Q: The target is the protein component of ribonuclease P from an unclassified Ignavibacteria bacterium.

Target sequence: MKRYGLSPKERIKSKKNIDQIFSSGKILISEDHRIKAVYLIDKEAEESGVKIAAVVSKKNGNAVWRNRVKRLIKTSYRLNKERLVNFCRKKRILILIVFSAFSVTERLNKKIEIKDIMPGIDEILNRIESSA

Starting binder: DEDEDDDDDEDARLFFQGLLDKFDSLVEKYENAEESEDEKAELTAEFSRSLFIMYHFFDDLPGAFGDEEEEEFRRRFFEFLREFLARLRRQ

The predicted pose of the binder on its target:
Amino acid sequence: MKRYGLSPKERIKSKKNIDQIFSSGKILISEDHRIKAVYLIDKEAEESGVKIAAVVSKKNGNAVWRNRVKRLIKTSYRLNKERLVNFCRKKRILILIVFSAFSVTERLNKKIEIKDIMPGIDEILNRIESSA
Amino acid sequence: DEDEDDDDDEDARLFFQGLLDKFDSLVEKYENAEESEDEKAELTAEFSRSLFIMYHFFDDLPGAFGDEEEEEFRRRFFEFLREFLARLRRQ
């Protein structure tokens, strides 16, 4: 099994959290234009930490390609999450992040690799931390 | 291997349903808040923020439902957006 897998507590699943994102989320696009994120910083939540989801549009590629991008996003997050998670626990805040593809498509990136995704993910995590 | 937490359909379905629920909530508030200046101001602020976020998600919520359901949502969304903008112009 994956050493860096997401636990259920690290996934956005509740209708409350999803409603919060639609009500108060903020949008970031990585400087390389490949990754978009909608995030929310909740300083009044009963829990602390970070929860994520990855959603990739049908316009960006077929199901196999989209599942690959989602996996690369989640892997990139897992490898770079510790600083933000520790920050959230220390500050007693909850951060919700929904990642998606912005300007990457199957047509332009048939063999999408982690090097194409991880820099944007890491950048976004750092920018969110700076905003908190 | 089961579809772990990376099944495109599960997360997309949850977020698409959340979008539909939020849209329905905004429509209901719009229909119920016709006459108060304070309600119009609160309504305008809430609608603007939520519609901006919905607009960005609109392209990121792939086919958790059938294409017909997504097209119906697109029609409802743009119709509501037109009505919302018209209401703002009456202020």

A: All structures and effects discussed here are computed, and none has been confirmed by experiment.

Q: What happens when the binder's arginine 89 is changed to alanine?

A: Predicted binding is about the same, so the starting design stays. Position 89 lies in the third helix, and neither side chain keeps a steady contact with the target, which probably explains the indifference.

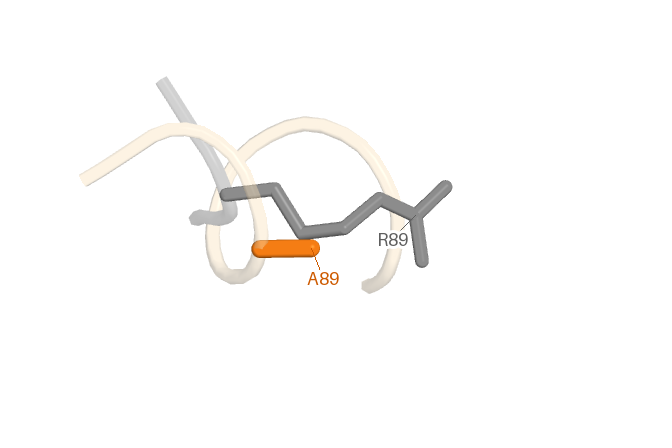
Arginine 89 to alanine, with the old side chain gray and the new one orange; target residues, blue in these close-ups, are too distant to appear. Only one of the repeated predictions is pictured each time, with dashes for its possible hydrogen bonds; the text follows the consensus of the predictions, so the two can differ.

Q: What about aspartate 11 to glycine, leucine 14 to phenylalanine, leucine 61 to histidine and aspartate 67 to serine together?

A: This is expected to be a far weaker binder, with no reliable placement on the target. Previously, Asp11 and Leu14 in the first helix met the target's Lys13, Leu61 grazed its Val55, and Asp67 formed a salt bridge with its Lys58. Removing acids that pair with lysines may hurt, and glycine can loosen a helix, but the effects cannot be separated.

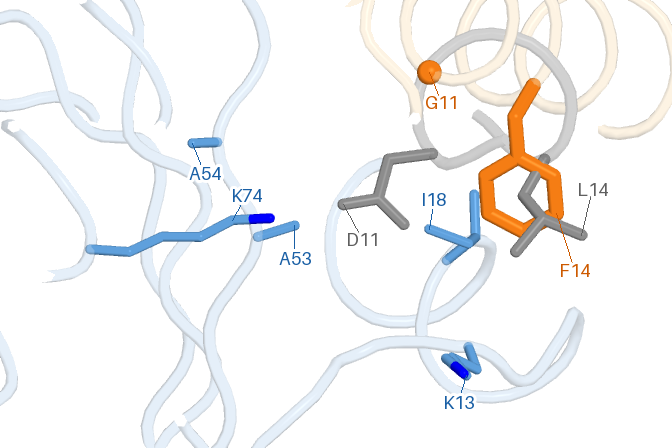
Leucine 14 to phenylalanine and aspartate 11 to glycine, with target residues including Lys13, Ile18 and Lys74.

Q: And serine 50 to lysine, in the second helix?

A: It is predicted to bind worse. Serine only brushes the target's Phe22 and Ser23. Lysine rests against Ser23, while the binder's Lys22 loses its own packing there. A positive charge may be unwelcome so near that existing lysine.

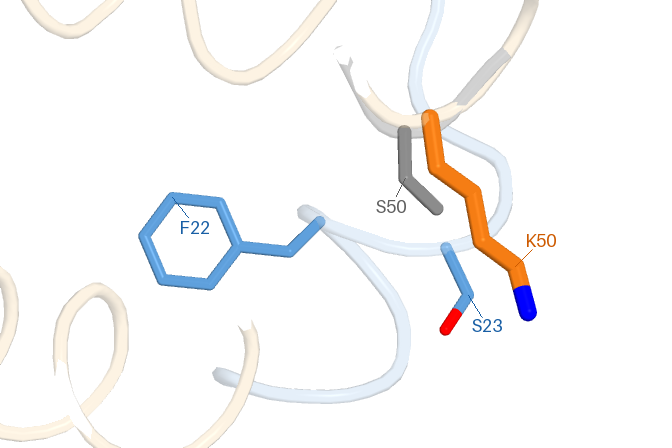
Serine 50 to lysine, beside the target's Phe22 and Ser23.

Q: Suppose we combine aspartate 7 to tyrosine, aspartate 8 to asparagine, phenylalanine 15 to methionine and isoleucine 53 to tyrosine?

A: The combination is expected to reduce affinity. Phe15, in the first helix, sits in a hydrophobic patch formed by the target's Ile12, Ile18, Ile21, Ala53 and Val98; methionine reaches only Ile12 and Ile18. Tyr53 keeps isoleucine's contacts with the target's Phe22 and Gly25 and adds a hydrogen bond to the Gly25 backbone. Positions 7 and 8 give up negative charge but little contact. No single substitution can be blamed.

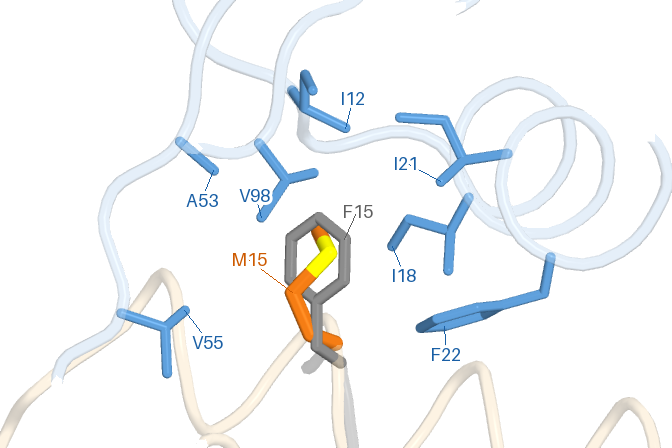
Phenylalanine 15 to methionine, among target residues including Ile12, Ile18, Ile21 and Val98.

Q: How does the design fare with aspartate 8 to proline, phenylalanine 15 to aspartate, serine 50 to glutamine and phenylalanine 57 to leucine?

A: It is predicted to bind far worse, and no dependable complex emerges. Aspartate would put a charge in Phe15's oily patch, and leucine shrinks a side chain that lay against the target's Ile21, Phe22, Val38 and Val98. Proline could also disrupt the first helix. Any of these might contribute.

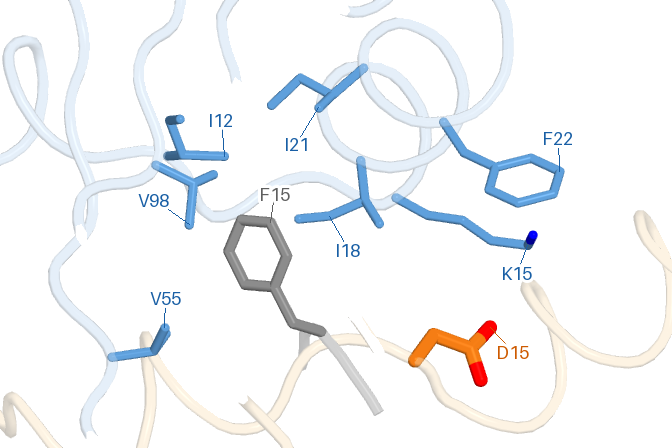
Phenylalanine 15 to aspartate, with target residues including Ile12, Ile18, Phe22 and Val98.

Q: What does phenylalanine 15 to glutamine do by itself?

A: It is expected to reduce affinity sharply, leaving the binder's position uncertain. Glutamine's amide needs hydrogen-bond partners that the target's isoleucine and valine side chains cannot supply. Since nothing else changes, this suggests that position 15 needs to be hydrophobic.

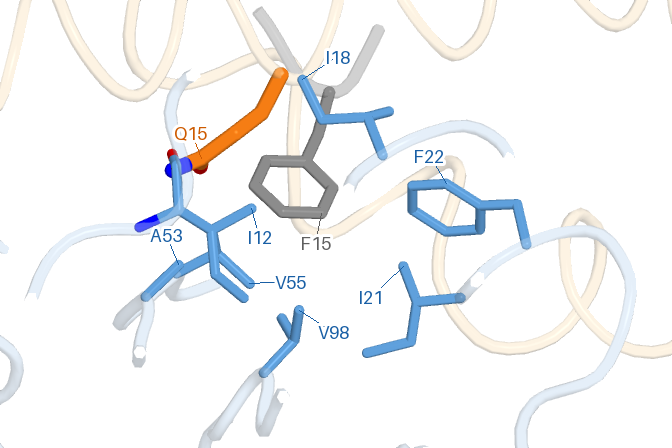
Phenylalanine 15 to glutamine, facing target residues including Ile12, Ile18, Ile21 and Val98.

Q: What about proline 62 to valine, in the loop after the second helix?

A: This is predicted to bind better and becomes the best design so far. Proline lay against the target's Val56, Ser57 and Lys58, whereas valine has no lasting contact. Elsewhere, the binder's Phe15 gains the target's Phe22, and Asp11 trades its salt bridge with the target's Lys13 for one with Lys74, plus a hydrogen bond to the Ala54 backbone. Removing proline's constraint may let the helices settle more favorably.

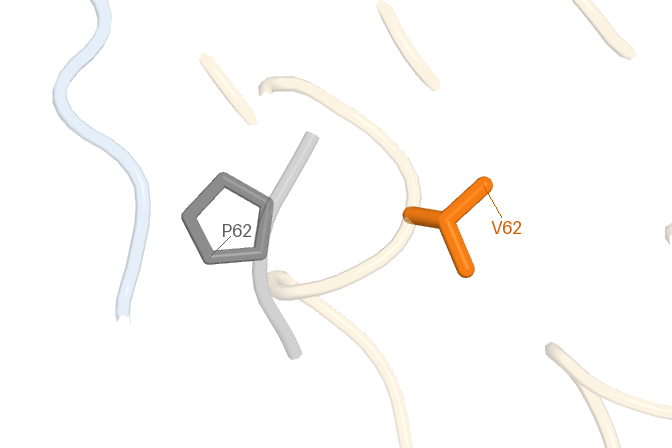
Proline 62 to valine, with the old binder laid onto the new pose and no target residue near enough to draw.

Q: With Val62 in place, what follows from glutamate 46 to aspartate, methionine 54 to aspartate, aspartate 60 to tyrosine and leucine 61 to methionine?

A: A far weaker binder is expected, and it sits differently. Along the second helix, Asp60 had a salt bridge with the target's Lys36 and a hydrogen bond to its Ser100; tyrosine merely leans on Lys36. Positions 54 and 61 largely give up their packing on the target's Phe22, while position 46 stays out of contact. The polar and hydrophobic losses may both matter.

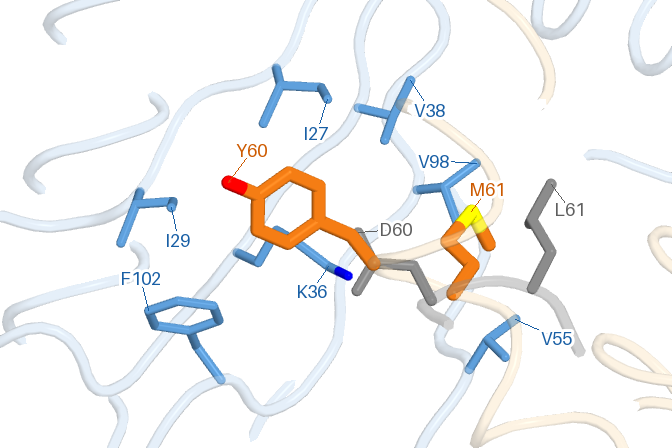
Aspartate 60 to tyrosine and leucine 61 to methionine, with the old binder laid onto the new pose, near target residues including Lys36, Val38 and Val55.

Q: And alanine 64 to valine?

A: Predicted affinity is essentially unchanged, and the substitution is not kept. This loop alanine only skims the target's Lys58, and valine makes no steady contact, so little seems to be at stake.

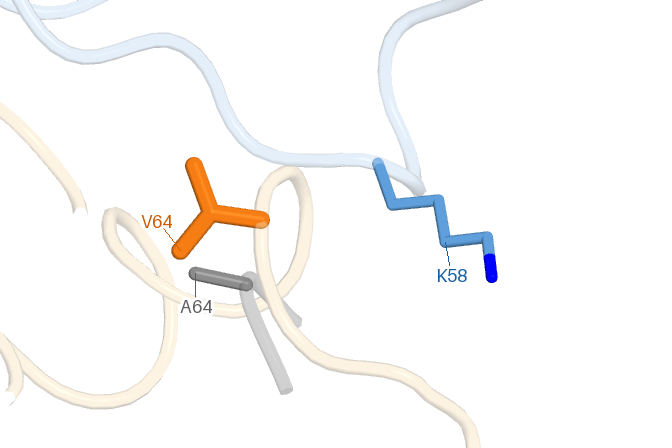
Alanine 64 to valine, near the target's Lys58.

Q: What about serine 50 to valine?

A: It is predicted to bind about as well, so serine stays. In the best design so far, Ser50 hydrogen-bonds to the backbone of the target's Phe22, which valine only grazes. That bond seems dispensable, or is offset by new packing of the binder's Phe57 on the target's Ile27, Lys36 and Ala37.

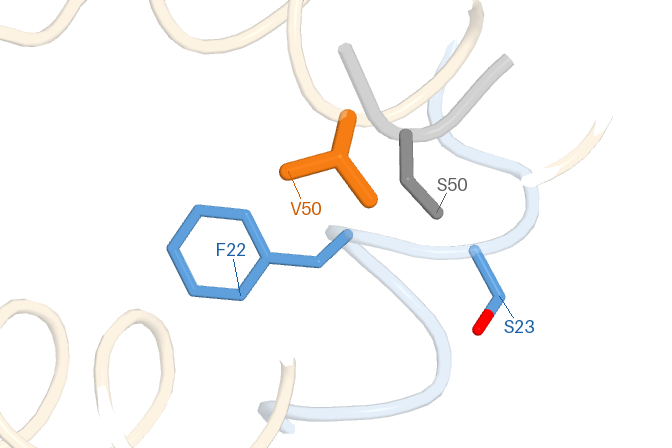
Serine 50 to valine, beside the target's Phe22 and Ser23.

Q: What comes of phenylalanine 15 to leucine, phenylalanine 47 to isoleucine, isoleucine 53 to threonine and glutamate 70 to aspartate?

A: Together they are expected to enhance affinity, and all four carry forward in the new best design so far. Leu15 stays hydrophobic but covers less of the patch, keeping the target's Ile18 and Val98. Thr53 holds on to the target's Phe22 and exchanges Gly25 for Val38. Positions 47 and 70 have no steady contact before or after.

The binder also shifts, with Glu4 gaining a salt bridge to the target's Lys74 and Asp5 a hydrogen bond to its Asn67. Smaller side chains may help the acidic start of the first helix reach this basic surface, though no one substitution can take the credit.

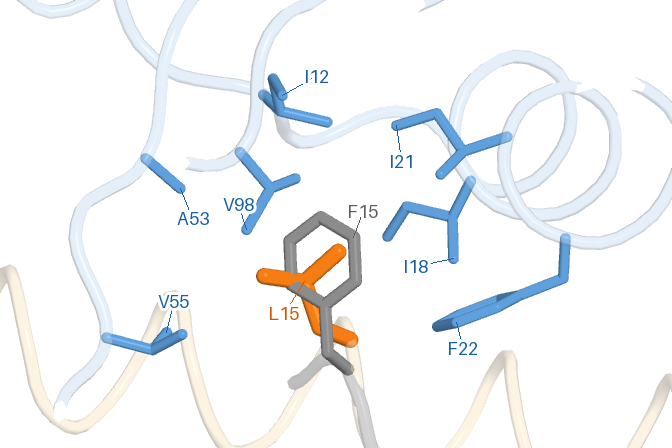
Phenylalanine 15 to leucine, with target residues including Ile18, Phe22 and Val98.

Q: From there, what about glutamate 4 to lysine, leucine 14 to arginine, serine 50 to tyrosine and phenylalanine 52 to tyrosine?

A: Affinity is expected to stay about level, and the set is not adopted. Lys4 gives up glutamate's salt bridges with the target's Arg11 and Lys74 and rests on its Asn67, which the binder's Asp1 and Asp3 now also reach. Tyr50 loses serine's hydrogen bond. Arg14 and Tyr52 preserve the packing on the target's Lys13 and Ile27, respectively. The acidic end may compensate by rearranging.

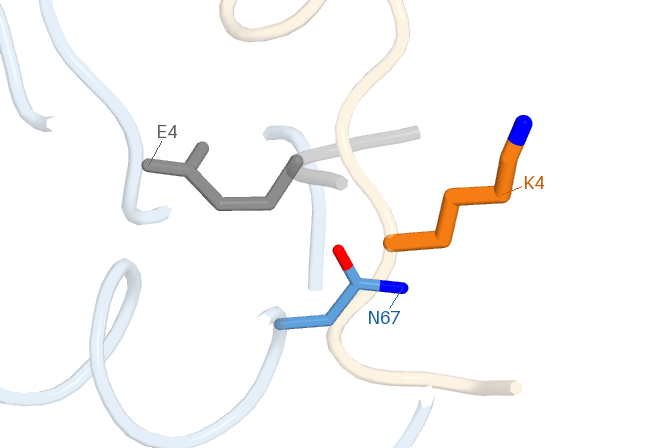
Glutamate 4 to lysine, near the target's Asn67, with the old binder laid onto the new pose.

Q: And glutamate 4 to isoleucine, aspartate 11 to threonine, leucine 19 to valine and leucine 61 to tryptophan?

A: This version is predicted to bind far worse, in a shifted position. Ile4 and Thr11 forfeit salt bridges with the target's Arg11, Lys13 and Lys74, although threonine hydrogen-bonds to its Ile12 backbone. Val19 still meets the target's Phe22, and Trp61 extends leucine's packing to its Val38 and Val98. The extra contact evidently does not rescue the design; lost charge pairs or tryptophan's bulk could be responsible.

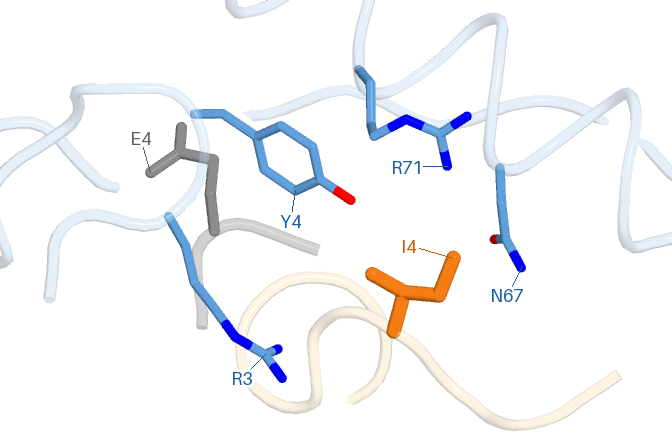
Glutamate 4 to isoleucine, with the old binder laid onto the new pose, near the target's Arg3, Tyr4, Asn67 and Arg71.

Q: What happens with aspartate 5 to leucine, aspartate 8 to alanine, aspartate 11 to tyrosine and lysine 22 to leucine?

A: Affinity is expected to fall steeply, with no trustworthy bound arrangement. All four original residues formed salt bridges from the first helix: the aspartates with the target's Arg11, Lys13, Arg71 and Lys74, and Lys22 with its Asp19. None of the replacements is charged, which suggests that these pairings matter collectively.

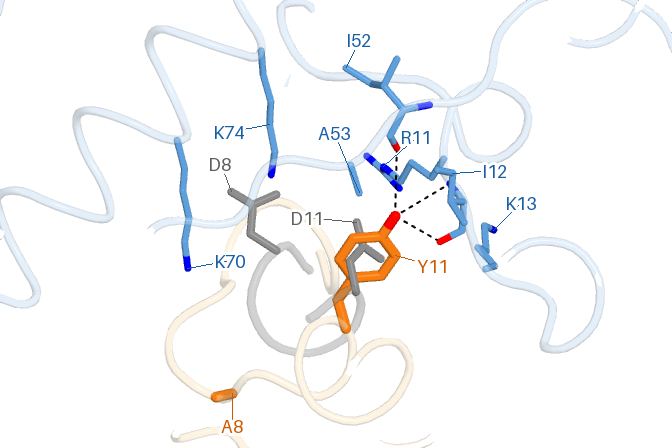
Aspartate 11 to tyrosine and aspartate 8 to alanine, with target residues including Arg11, Lys13, Lys70 and Lys74.

Q: What about leucine 14 to glutamate alone?

A: It is expected to be a much weaker binder. Leucine packs against the target's Lys13, whereas glutamate hardly reaches Lys13 or Ile18 and forms no salt bridge. The binder's Glu4 also loses its bridges to the target's Arg11 and Lys74. Position 14 may need nonpolar surface, which arginine's long stem can also supply, more than an opposite charge.

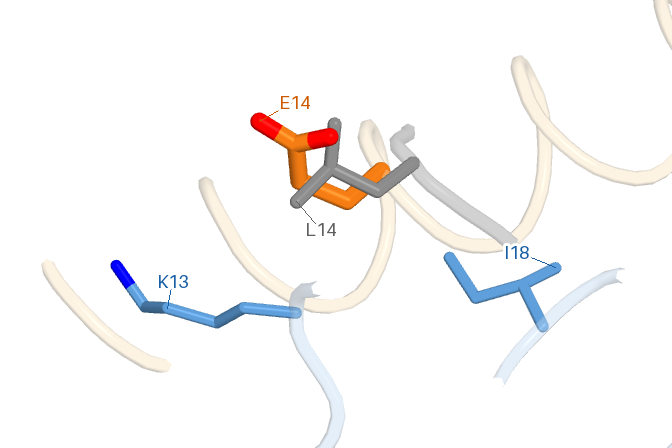
Leucine 14 to glutamate, beside the target's Lys13 and Ile18.

Q: And phenylalanine 52 to glycine?

A: The design is predicted to bind worse. The ring lay on Ile27, in a strand of the target, and glycine leaves nothing to make that contact. Glycine may also destabilize the binder's second helix.

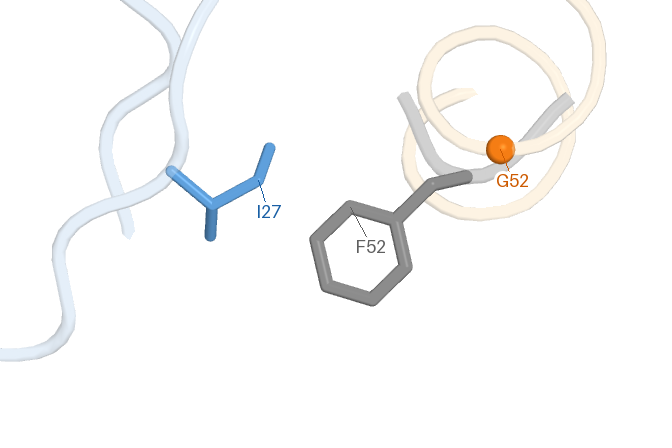
Phenylalanine 52 to glycine, next to the target's Ile27.

Q: Which design is best overall?

A: It combines proline 62 to valine with phenylalanine 15 to leucine, phenylalanine 47 to isoleucine, isoleucine 53 to threonine and glutamate 70 to aspartate. It is predicted to bind far better than the starting design, with a confidently modelled interface.

Final binder: DEDEDDDDDEDARLLFQGLLDKFDSLVEKYENAEESEDEKAELTAEISRSLFTMYHFFDDLVGAFGDEEDEEFRRRFFEFLREFLARLRRQ

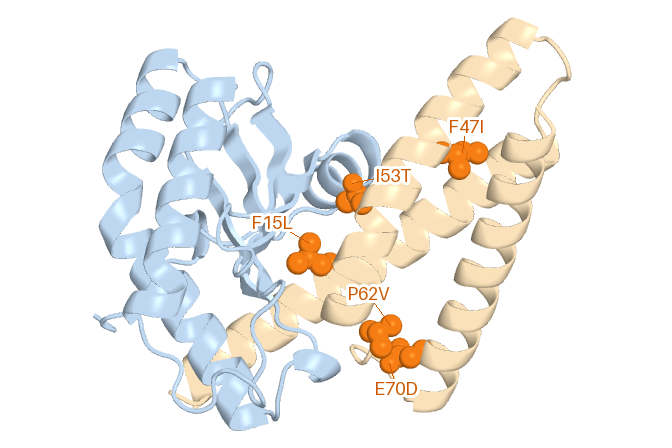
The whole final complex, with the target pale blue, the binder pale orange and side chains that differ from the start as orange spheres.

Q: What does this target want from a binder?

A: The predictions favor a hydrophobic center bordered by complementary charges. The binder's position 15 suits leucine or phenylalanine against the target's Ile18 and Val98, position 14 suits leucine against its Lys13, and position 52 suits an aromatic ring on its Ile27. The binder's Leu19, Thr53, Met54, Phe57 and Leu61 cover the surface around the target's Phe22, Val38 and Val55, though none is tested alone.

Around that center, the predictions favor acids at binder positions 5, 8 and 11 facing the target's arginines and lysines, Asp60 facing its Lys36, and Lys22 facing its Asp19. This evidence comes from combined substitutions, and the binder's Glu4 appears replaceable in at least one setting. In the loop, valine is preferred to proline at 62.

The predictions argue against polar or charged residues at 15, glutamate at 14, lysine at 50, glycine at 52, and removing several salt bridges at once.